# Nanobody substitutions against a DUF1064 protein

The target was a DUF1064 domain-containing protein from Erythrobacteraceae.

Target sequence: MKRYFARKTLCVHGHTHASSREASRCADLHLRERLGEITNLQVEPQFWFQIDGQPIKHLNGRRVGYKPDFTYTELPSQQDVAEDVKAKNGHMERDVPLRMAIFRHLFPHIELRVVK

Starting nanobody, numbered sequentially: QVQLQESGGGLVQAGGSLRLSCAASERLSSLLNVGWFRQAPGREREFLAQIDLSSGRLYYAESVKDRTTISRDNAKNTVYLEMNNLNADDTGIYFCAARPGYRGGNGMPPRYWGQGTQVTVSS

Structure prediction before any mutation:
């Protein structure tokens, strides 16, 4: 039985993604990296939130953060980018907009993009 | 936090070459990449070249790729920029910048910049 939210998809580069849309984007970004259009490509890198150098934690001690689908740097502009690939139906979990807002505040050098 | 020191700037004659050094405070193997930038008076800082330290891959701005080489010496924790056939438009402050390795749950660490070294091209 497949899970409600997503069918996990193994991409051609060996990553497991939450959806086929993410796997397709992964392939596109790896090609762009091979072509030299982007650098520093990371798949599902974890960002943990801090205030005054102190980790923000849930009551149970787990860290609070945000995990974009991809991060990379565009060339020649050197613009840092975080991508979150939109689900086919446009669905976004309720706390995602809040985490995105906090992320943009804490990492202002990174341009956050929602990609269809 | 990584500290960077550029050296090798100064006065260079048109048609000549420069070789700049960027010495890092930590091993190059602990860094993601090192890049070179420059800023001419009254202009925005521009990208020149970058080396990805894990893969060894090199990136060059199209405007300078035909006359520019970036390289490294791991034993000296140093990255170099060589540029040939200089002209007056190459005058400016040259900076190196590095991204440290991933740590502390930061999926994209910010760049740290050196102080810069002045290069002046005379006729």
């Amino acid at each position: 039985m497949k899970r409600y939210f997503a069918r996990k998809t193994l991409c051609v580069h060996g990553h497991t993604h939450a959806s086929s849309r993410e796997a397709s984007r992964c392939a596109d970004l790896h090609l762009r990296e091979r072509l030299g259009e982007i650098t520093n490509l990371q798949v599902e890198p974890q960002f943990w939130f801090q205030i005054d150098g102190q980790p923000i934690k849930h009551l149970n001690g787990r860290r609070v953060g945000y995990k974009p689908d991809f991060t990379y740097t565009e060339l020649p502009s050197q613009q840092d980018v975080a991508e979150d690939v939109k689900a086919k139906n446009g669905h976004m979990e309720r706390d995602v907009p809040l985490r995105m807002a906090i992320f943009r505040h804490l990492f202002p050098h990174i341009e956050l993009r929602v990609v269809k | 936090q990584v500290q960077l020191q550029e050296s090798g700037g100064g006065l260079v004659q048109a048609g000549g070459s420069l070789r700049l050094s960027c010495a890092a405070s930590e091993r190059l193997s602990s860094l993601l990449n090192v890049g070179w930038f420059r800023q001419a008076p009254g202009r925005e800082r521009e990208f020149l070249a970058q080396i990805d330290l894990s893969s060894g891959r090199l990136y060059y701005a199209e405007s300078v790729k035909d006359r520019t080489t970036i390289s490294r010496d791991n034993a000296k924790n140093t990255v170099y920029l060589e540029m040939n056939n200089l002209n007056a438009d190459d005058t400016g402050i040259y900076f190196c910048a590095a991204r440290p390795g991933y740590r502390g749950g930061n999926g994209m660490p910010p760049r740290y910049w050196g102080q810069g070294t002045q290069v002046t091209v005379s006729s």

All structures and binding effects here were computed, and none has been tested experimentally.

## 1. G105S

Gly105, in the nanobody's CDR3, hydrogen-bonded backbone to backbone with target Trp48. With serine there, the design was far less likely to bind, by the model. No reliable binding arrangement emerged. The contacts do not explain this, since serine has the same backbone bonding groups.

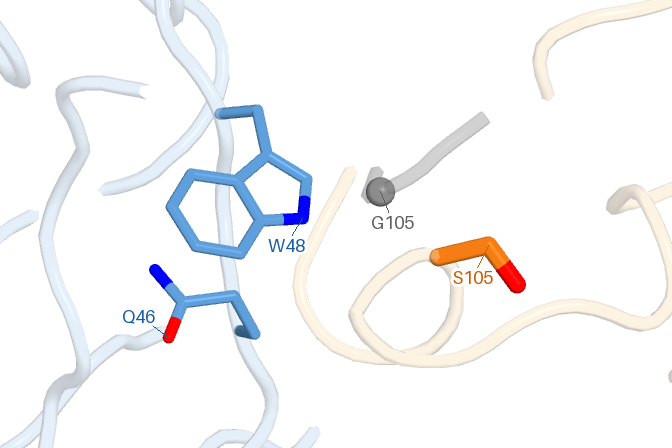
G105S overlaid on the earlier pose near target Gln46 and Trp48, with the old residue gray, the new orange and the target blue. Here and below, any dashes link polar atoms that lie close in one sampled model; the discussion ignores those that don't recur across predictions.

## 2. R57E and M108I

CDR2 Arg57 hydrogen-bonded to the backbone of target helix residues Glu33 and Arg34. CDR3 Met108 nestled among target Phe47, Thr71, Tyr72, Asp80 and Ile110. The calculation strongly disfavored this pair, and the nanobody's placement became uncertain. Glutamate cannot donate arginine's hydrogen bonds, and branched isoleucine may fit poorly where flexible methionine did. Either could have been responsible.

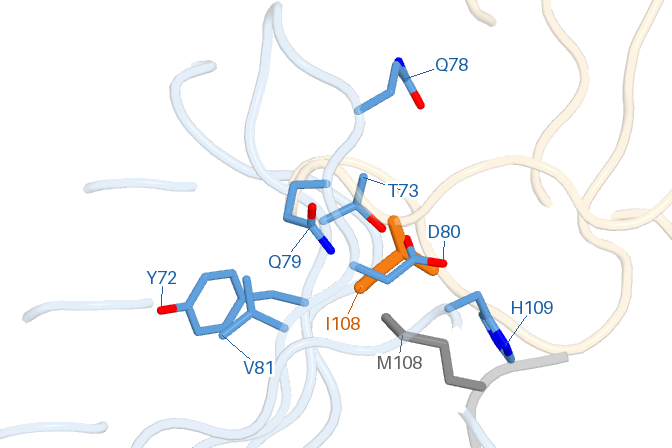
M108I overlaid on the earlier pose, with target residues including Tyr72, Thr73 and Asp80.

## 3. G101K and G105Y

In CDR3, Gly101 had no lasting target contact, while Gly105 had its backbone bond to target Trp48. The predicted effect was positive, and both substitutions entered the baseline.

Tyr105 kept that bond and rested against target Trp48 and Gln50, while the backbone of nanobody Gly107 gained a bond to target Gln42. Lys101 found no steady partner. The added aromatic surface was the likelier contributor, though neither substitution was tried alone.

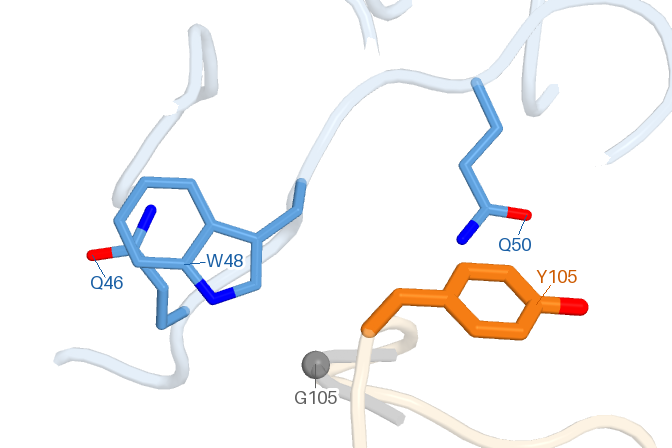
G105Y beside target Gln46, Trp48 and Gln50.

## 4. G104Y and M108W

CDR3 Gly104 only grazed target Trp48, whereas Met108 occupied the patch around target Phe47 and Tyr72. This variant was expected to be a much weaker binder and could not be placed reliably. Tryptophan may have crowded the methionine site, or tyrosine may have restricted a bend that needed glycine.

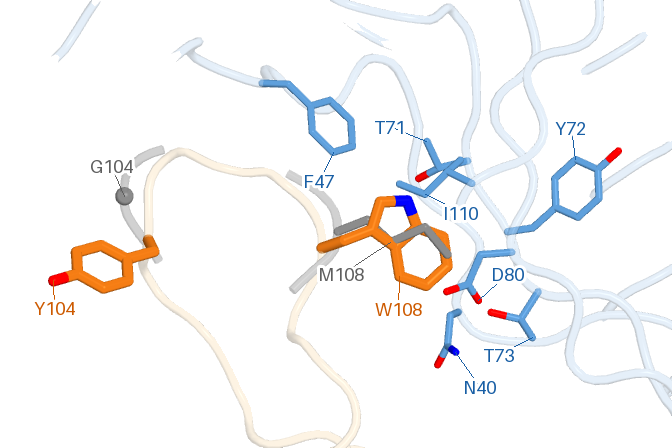
M108W and G104Y with target residues including Phe47, Tyr72 and Ile110.

## 5. Y105I and G107P

Tyr105 lay against target Trp48 and Gln50, and the backbone of CDR3 Gly107 bonded to target Gln42 and Gln46. The combination was disfavored by the calculation.

Ile105 retained the Trp48 contacts but lost target Gln50. Pro107 gave up the Gln46 bond and leaned on target Pro45, Gln46 and Phe47. The nanobody also shifted, gaining contacts through its Tyr102 and Arg103 but losing others in CDR2 and the framework, which obscured the cause.

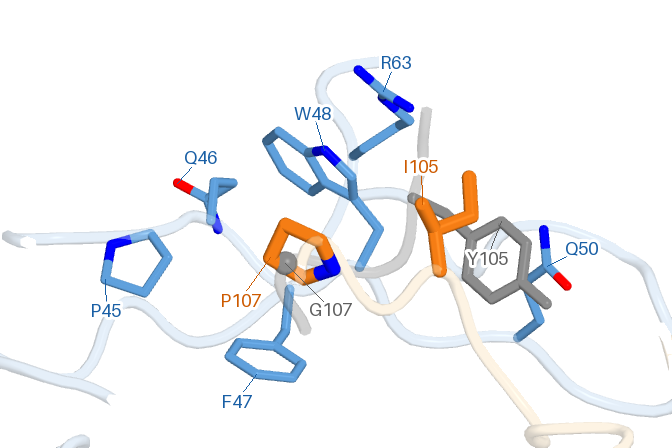
Y105I and G107P near target Pro45, Gln46, Phe47, Trp48 and Gln50.

## 6. G107W and M108R

Gly107 bonded to target Gln42 and Gln46, next to Met108 in its largely nonpolar site. Replacing both was predicted to be severely damaging, and no dependable complex formed. Plausibly, tryptophan was too bulky for this close approach, or arginine's charge was costly to bury.

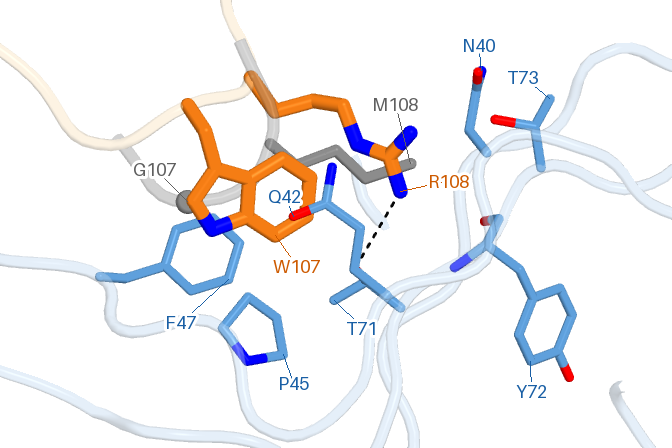
M108R and G107W with target residues including Gln42, Phe47 and Tyr72.

## 7. L28F and G107P

CDR1 Leu28 had no persistent target contact, and Gly107 held its bonds to target Gln42 and Gln46. By the model, this variant was much less likely to bind.

Pro107 kept the Gln42 bond and met target Pro45 and Phe47, but the salt bridge from nanobody Arg99 to target Asp80 disappeared, along with contacts to target Gly36 and Gln78. Phe28 stayed off the interface, so any influence it had was presumably indirect.

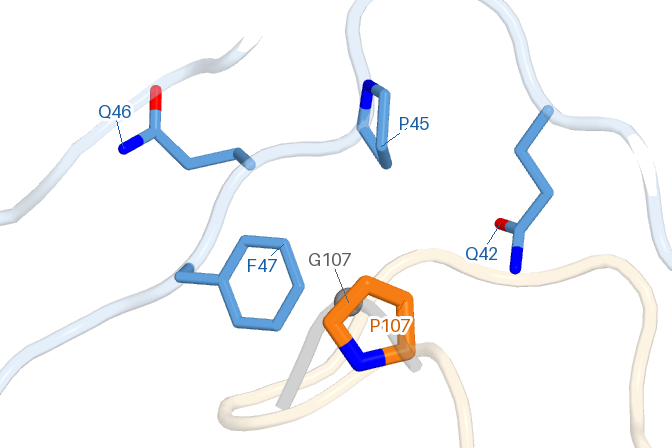
G107P beside target Gln42, Pro45, Gln46 and Phe47.

## 8. G107P

Here Gly107, with its bonds to target Gln42 and Gln46, was the only residue replaced. The substitution was predicted to be advantageous and joined the baseline.

Proline lacks a backbone NH and lost the Gln46 bond, but it kept the Gln42 bond and fitted its ring against target Pro45, Gln46 and Phe47. Nanobody Gln50 switched from target Thr39 to Gln78. A snugger fit and a stiffer loop probably outweighed the lost bond. This result also implicated Y105I and L28F in the setbacks of variants 5 and 7.

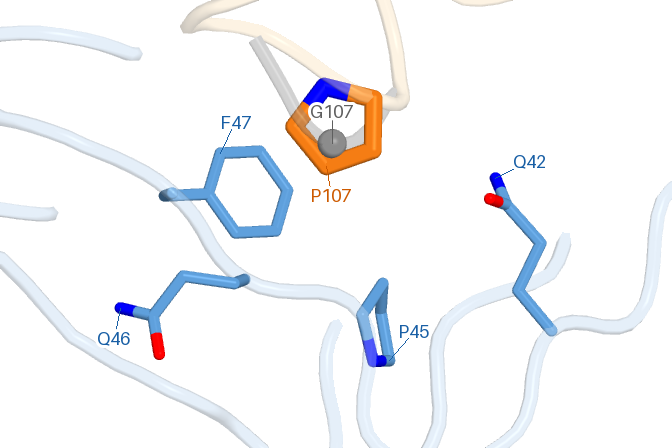
G107P with target Gln42, Pro45, Gln46 and Phe47.

## 9. R99S

CDR3 Arg99 formed a salt bridge with target Asp80 and a hydrogen bond with target Thr73. The predicted effect was strongly negative. Serine, short and uncharged, replaced neither interaction. The nanobody moved and lost contacts with target Asn40, Pro76 and Gln78, suggesting that arginine had anchored its orientation.

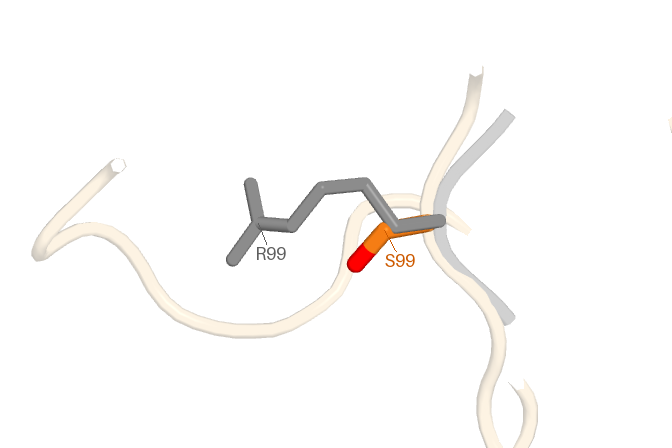
R99S, with the old binder overlaid on the new pose and no target residue close enough to draw.

## 10. L32V and N106T

CDR1 Leu32 rested on target Asn40, and CDR3 Asn106 on target Phe107. The calculation favored this variant, which became the baseline.

Val32 only brushed Asn40, while Thr106 touched both Phe47 and Phe107 of the target. Threonine's methyl group likely suited these rings better than asparagine's polar amide, although its contribution was not separated from valine's.

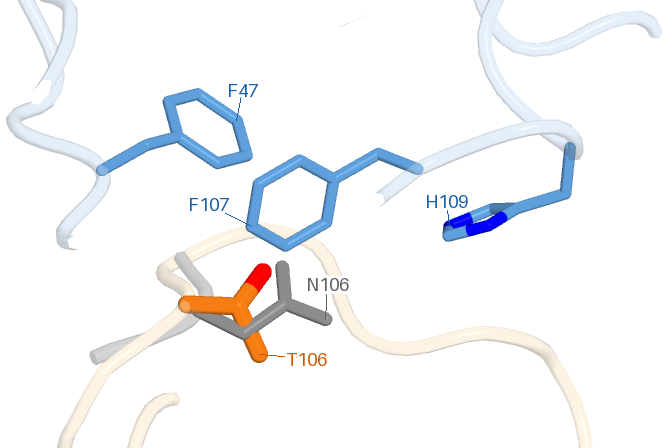
N106T near target Phe47, Phe107 and His109.

## 11. N33S and Y102M

By now CDR1 Asn33 had no steady target partner, and CDR3 Tyr102 only skimmed target Trp48. A weaker binder was expected from this pair. Neither new residue engaged the target. Despite some gains elsewhere, nanobody Arg57 lost its bonds to the backbone of target Glu33 and Arg34, hinting at an indirect change in seating.

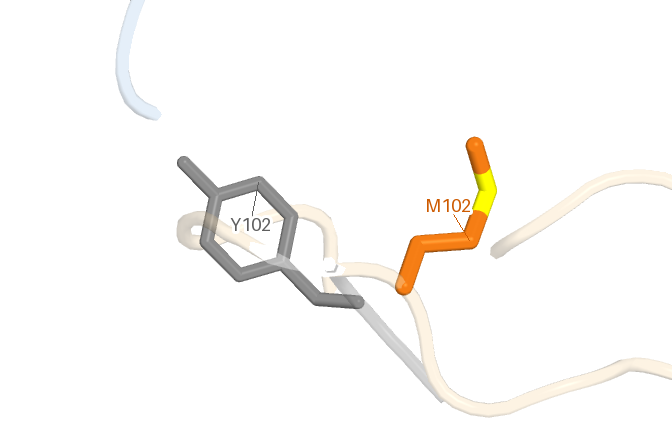
Y102M, with the old binder overlaid on the new pose and no target residue within drawing range.

## 12. P107G

Pro107 bonded to target Gln42 and lay against target Pro45, Gln46 and Phe47. Restoring glycine made the design far less likely to bind, by the model. Only a faint contact with Gln42 remained, and glycine's earlier Gln46 bond did not return. The loop, now carrying Thr106, may have come to depend on proline's rigidity.

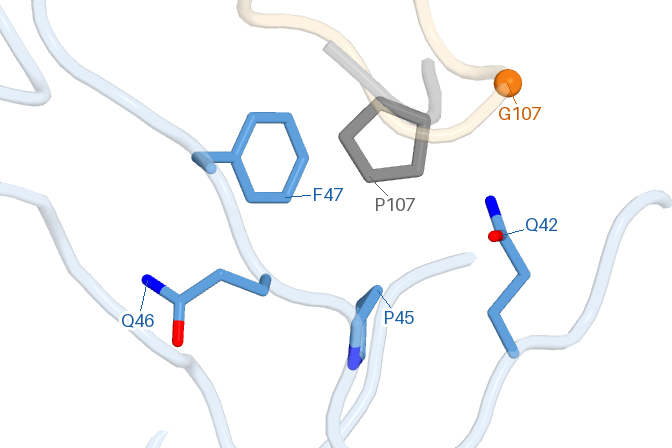
P107G beside target Gln42, Pro45, Gln46 and Phe47.

## 13. V32R and Y102S

Val32 lightly touched target Asn40, as Tyr102 did target Trp48. Changing both was heavily disfavored by the calculation and left the binding mode unresolved. Such marginal contacts do not explain so large an effect. Arginine may have needed too much room, or tyrosine may have supported CDR3's shape.

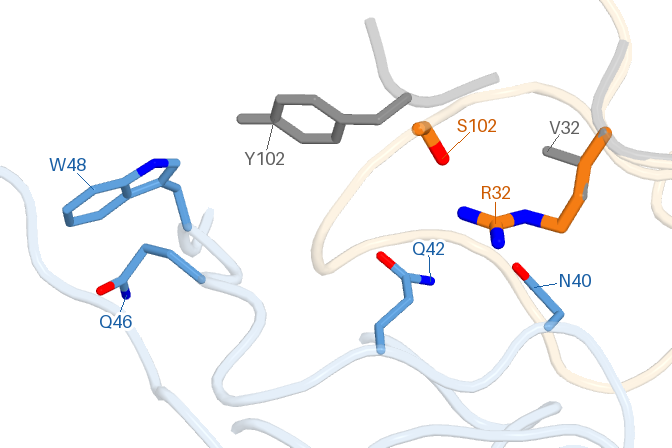
V32R and Y102S overlaid on the earlier pose near target Asn40, Gln42, Gln46 and Trp48.

## 14. Y102F and T106F

Tyr102 grazed target Trp48, and Thr106 sat against target Phe47 and Phe107. The two phenylalanines were predicted to be highly damaging. Phe102 made no steady contact, and Phe106 lost target Phe107 while scarcely reaching Phe47. The site probably suited a compact side chain, though losing the Tyr102 hydroxyl could also have mattered.

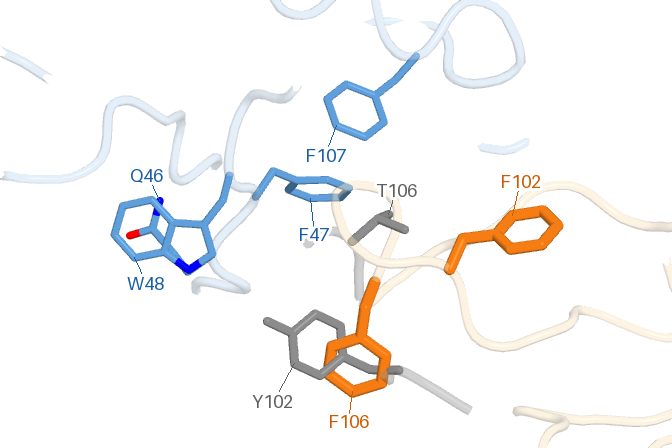
T106F and Y102F with target Gln46, Phe47, Trp48 and Phe107.

## 15. Y105I and R111Y

Tyr105 contacted target Trp48, Gln50 and Phe107, while CDR3 Arg111 bonded to both the backbone and side chain of target Gln78. The predicted effect was negative.

Ile105 kept the same partners, and Tyr111 kept the side-chain bond to Gln78 but lost the backbone one. That loss may have contributed, as might isoleucine's smaller surface, consistent with variant 5.

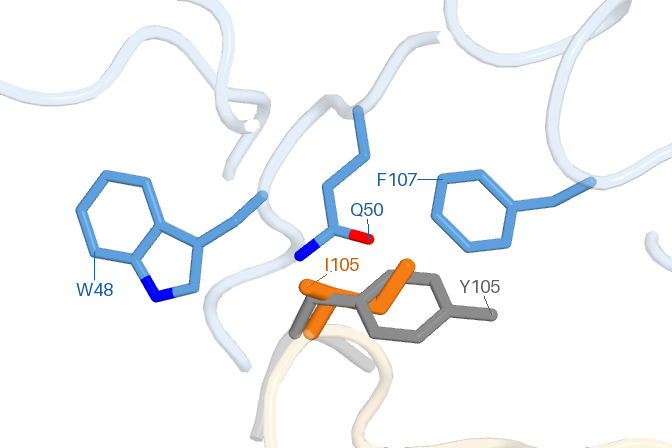
Y105I beside target Trp48, Gln50 and Phe107.

## 16. P107Y

Pro107 combined its bond to target Gln42 with close contact along target Pro45 to Phe47. With tyrosine, a much weaker binder was expected. The larger ring touched the same residues, but the Gln42 bond vanished and nanobody Met108 lost target Phe47. Its bulk probably pushed the loop out of position.

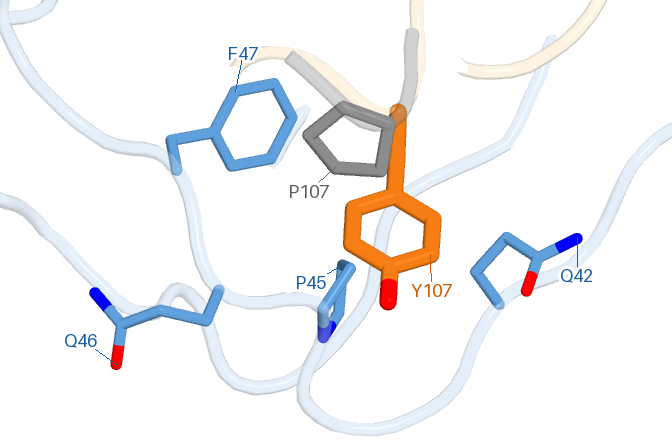
P107Y with target Gln42, Pro45, Gln46 and Phe47.

## 17. P109S

CDR3 Pro109 made only glancing contact with target His109. The calculation strongly disfavored serine here. Ser109 had no steady contact, and its neighbors Met108 and Pro110 both lost target His109, a loss that new CDR2 bonds to target Thr39 did not offset. Proline's likely role was to hold those neighbors in place.

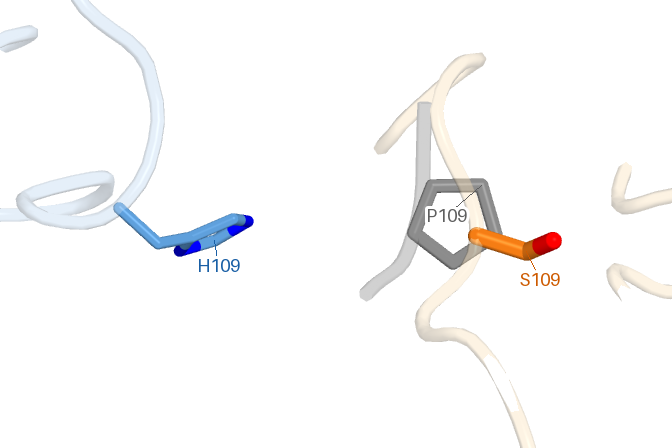
P109S near target His109.

## What the predictions favor

The best design was variant 10, carrying L32V, G101K, G105Y, N106T and G107P. It was expected to be a much stronger binder than the starting nanobody, with a confidently modeled interface.

Final sequence: QVQLQESGGGLVQAGGSLRLSCAASERLSSLVNVGWFRQAPGREREFLAQIDLSSGRLYYAESVKDRTTISRDNAKNTVYLEMNNLNADDTGIYFCAARPKYRGYTPMPPRYWGQGTQVTVSS

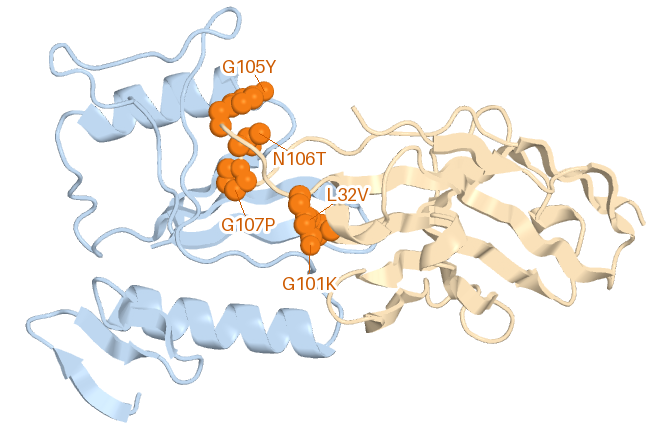
The final complex, with the target pale blue, the nanobody pale orange and changed side chains as orange spheres.

CDR3 carried most of the interface. The predictions favored tyrosine at nanobody position 105 against target Trp48, compact threonine at 106 against target Phe47 and Phe107, and proline at 107 along target Pro45 to Phe47. Flexible, nonpolar Met108 appeared worth keeping, although it was never replaced alone, as did Pro109 beside it.

Long, positively charged side chains suited the polar contacts: nanobody Arg99 with target Asp80 and, on less direct evidence, Arg111 with target Gln78 and Arg57 with the target helix backbone. Nanobody Phe37, Phe47 and Tyr59 added aromatic contacts around target Leu75 to Gln78.

The calculations argued against serine at nanobody positions 99, 105 and 109, isoleucine at 105, and glycine or tyrosine in place of Pro107. Bulky residues at 106 or 108 and replacements of Leu28 or Tyr102 also fared poorly, though only in paired substitutions. Overall, the models favored a firmly shaped, closely fitting CDR3, and even residues with little target contact could be costly to change.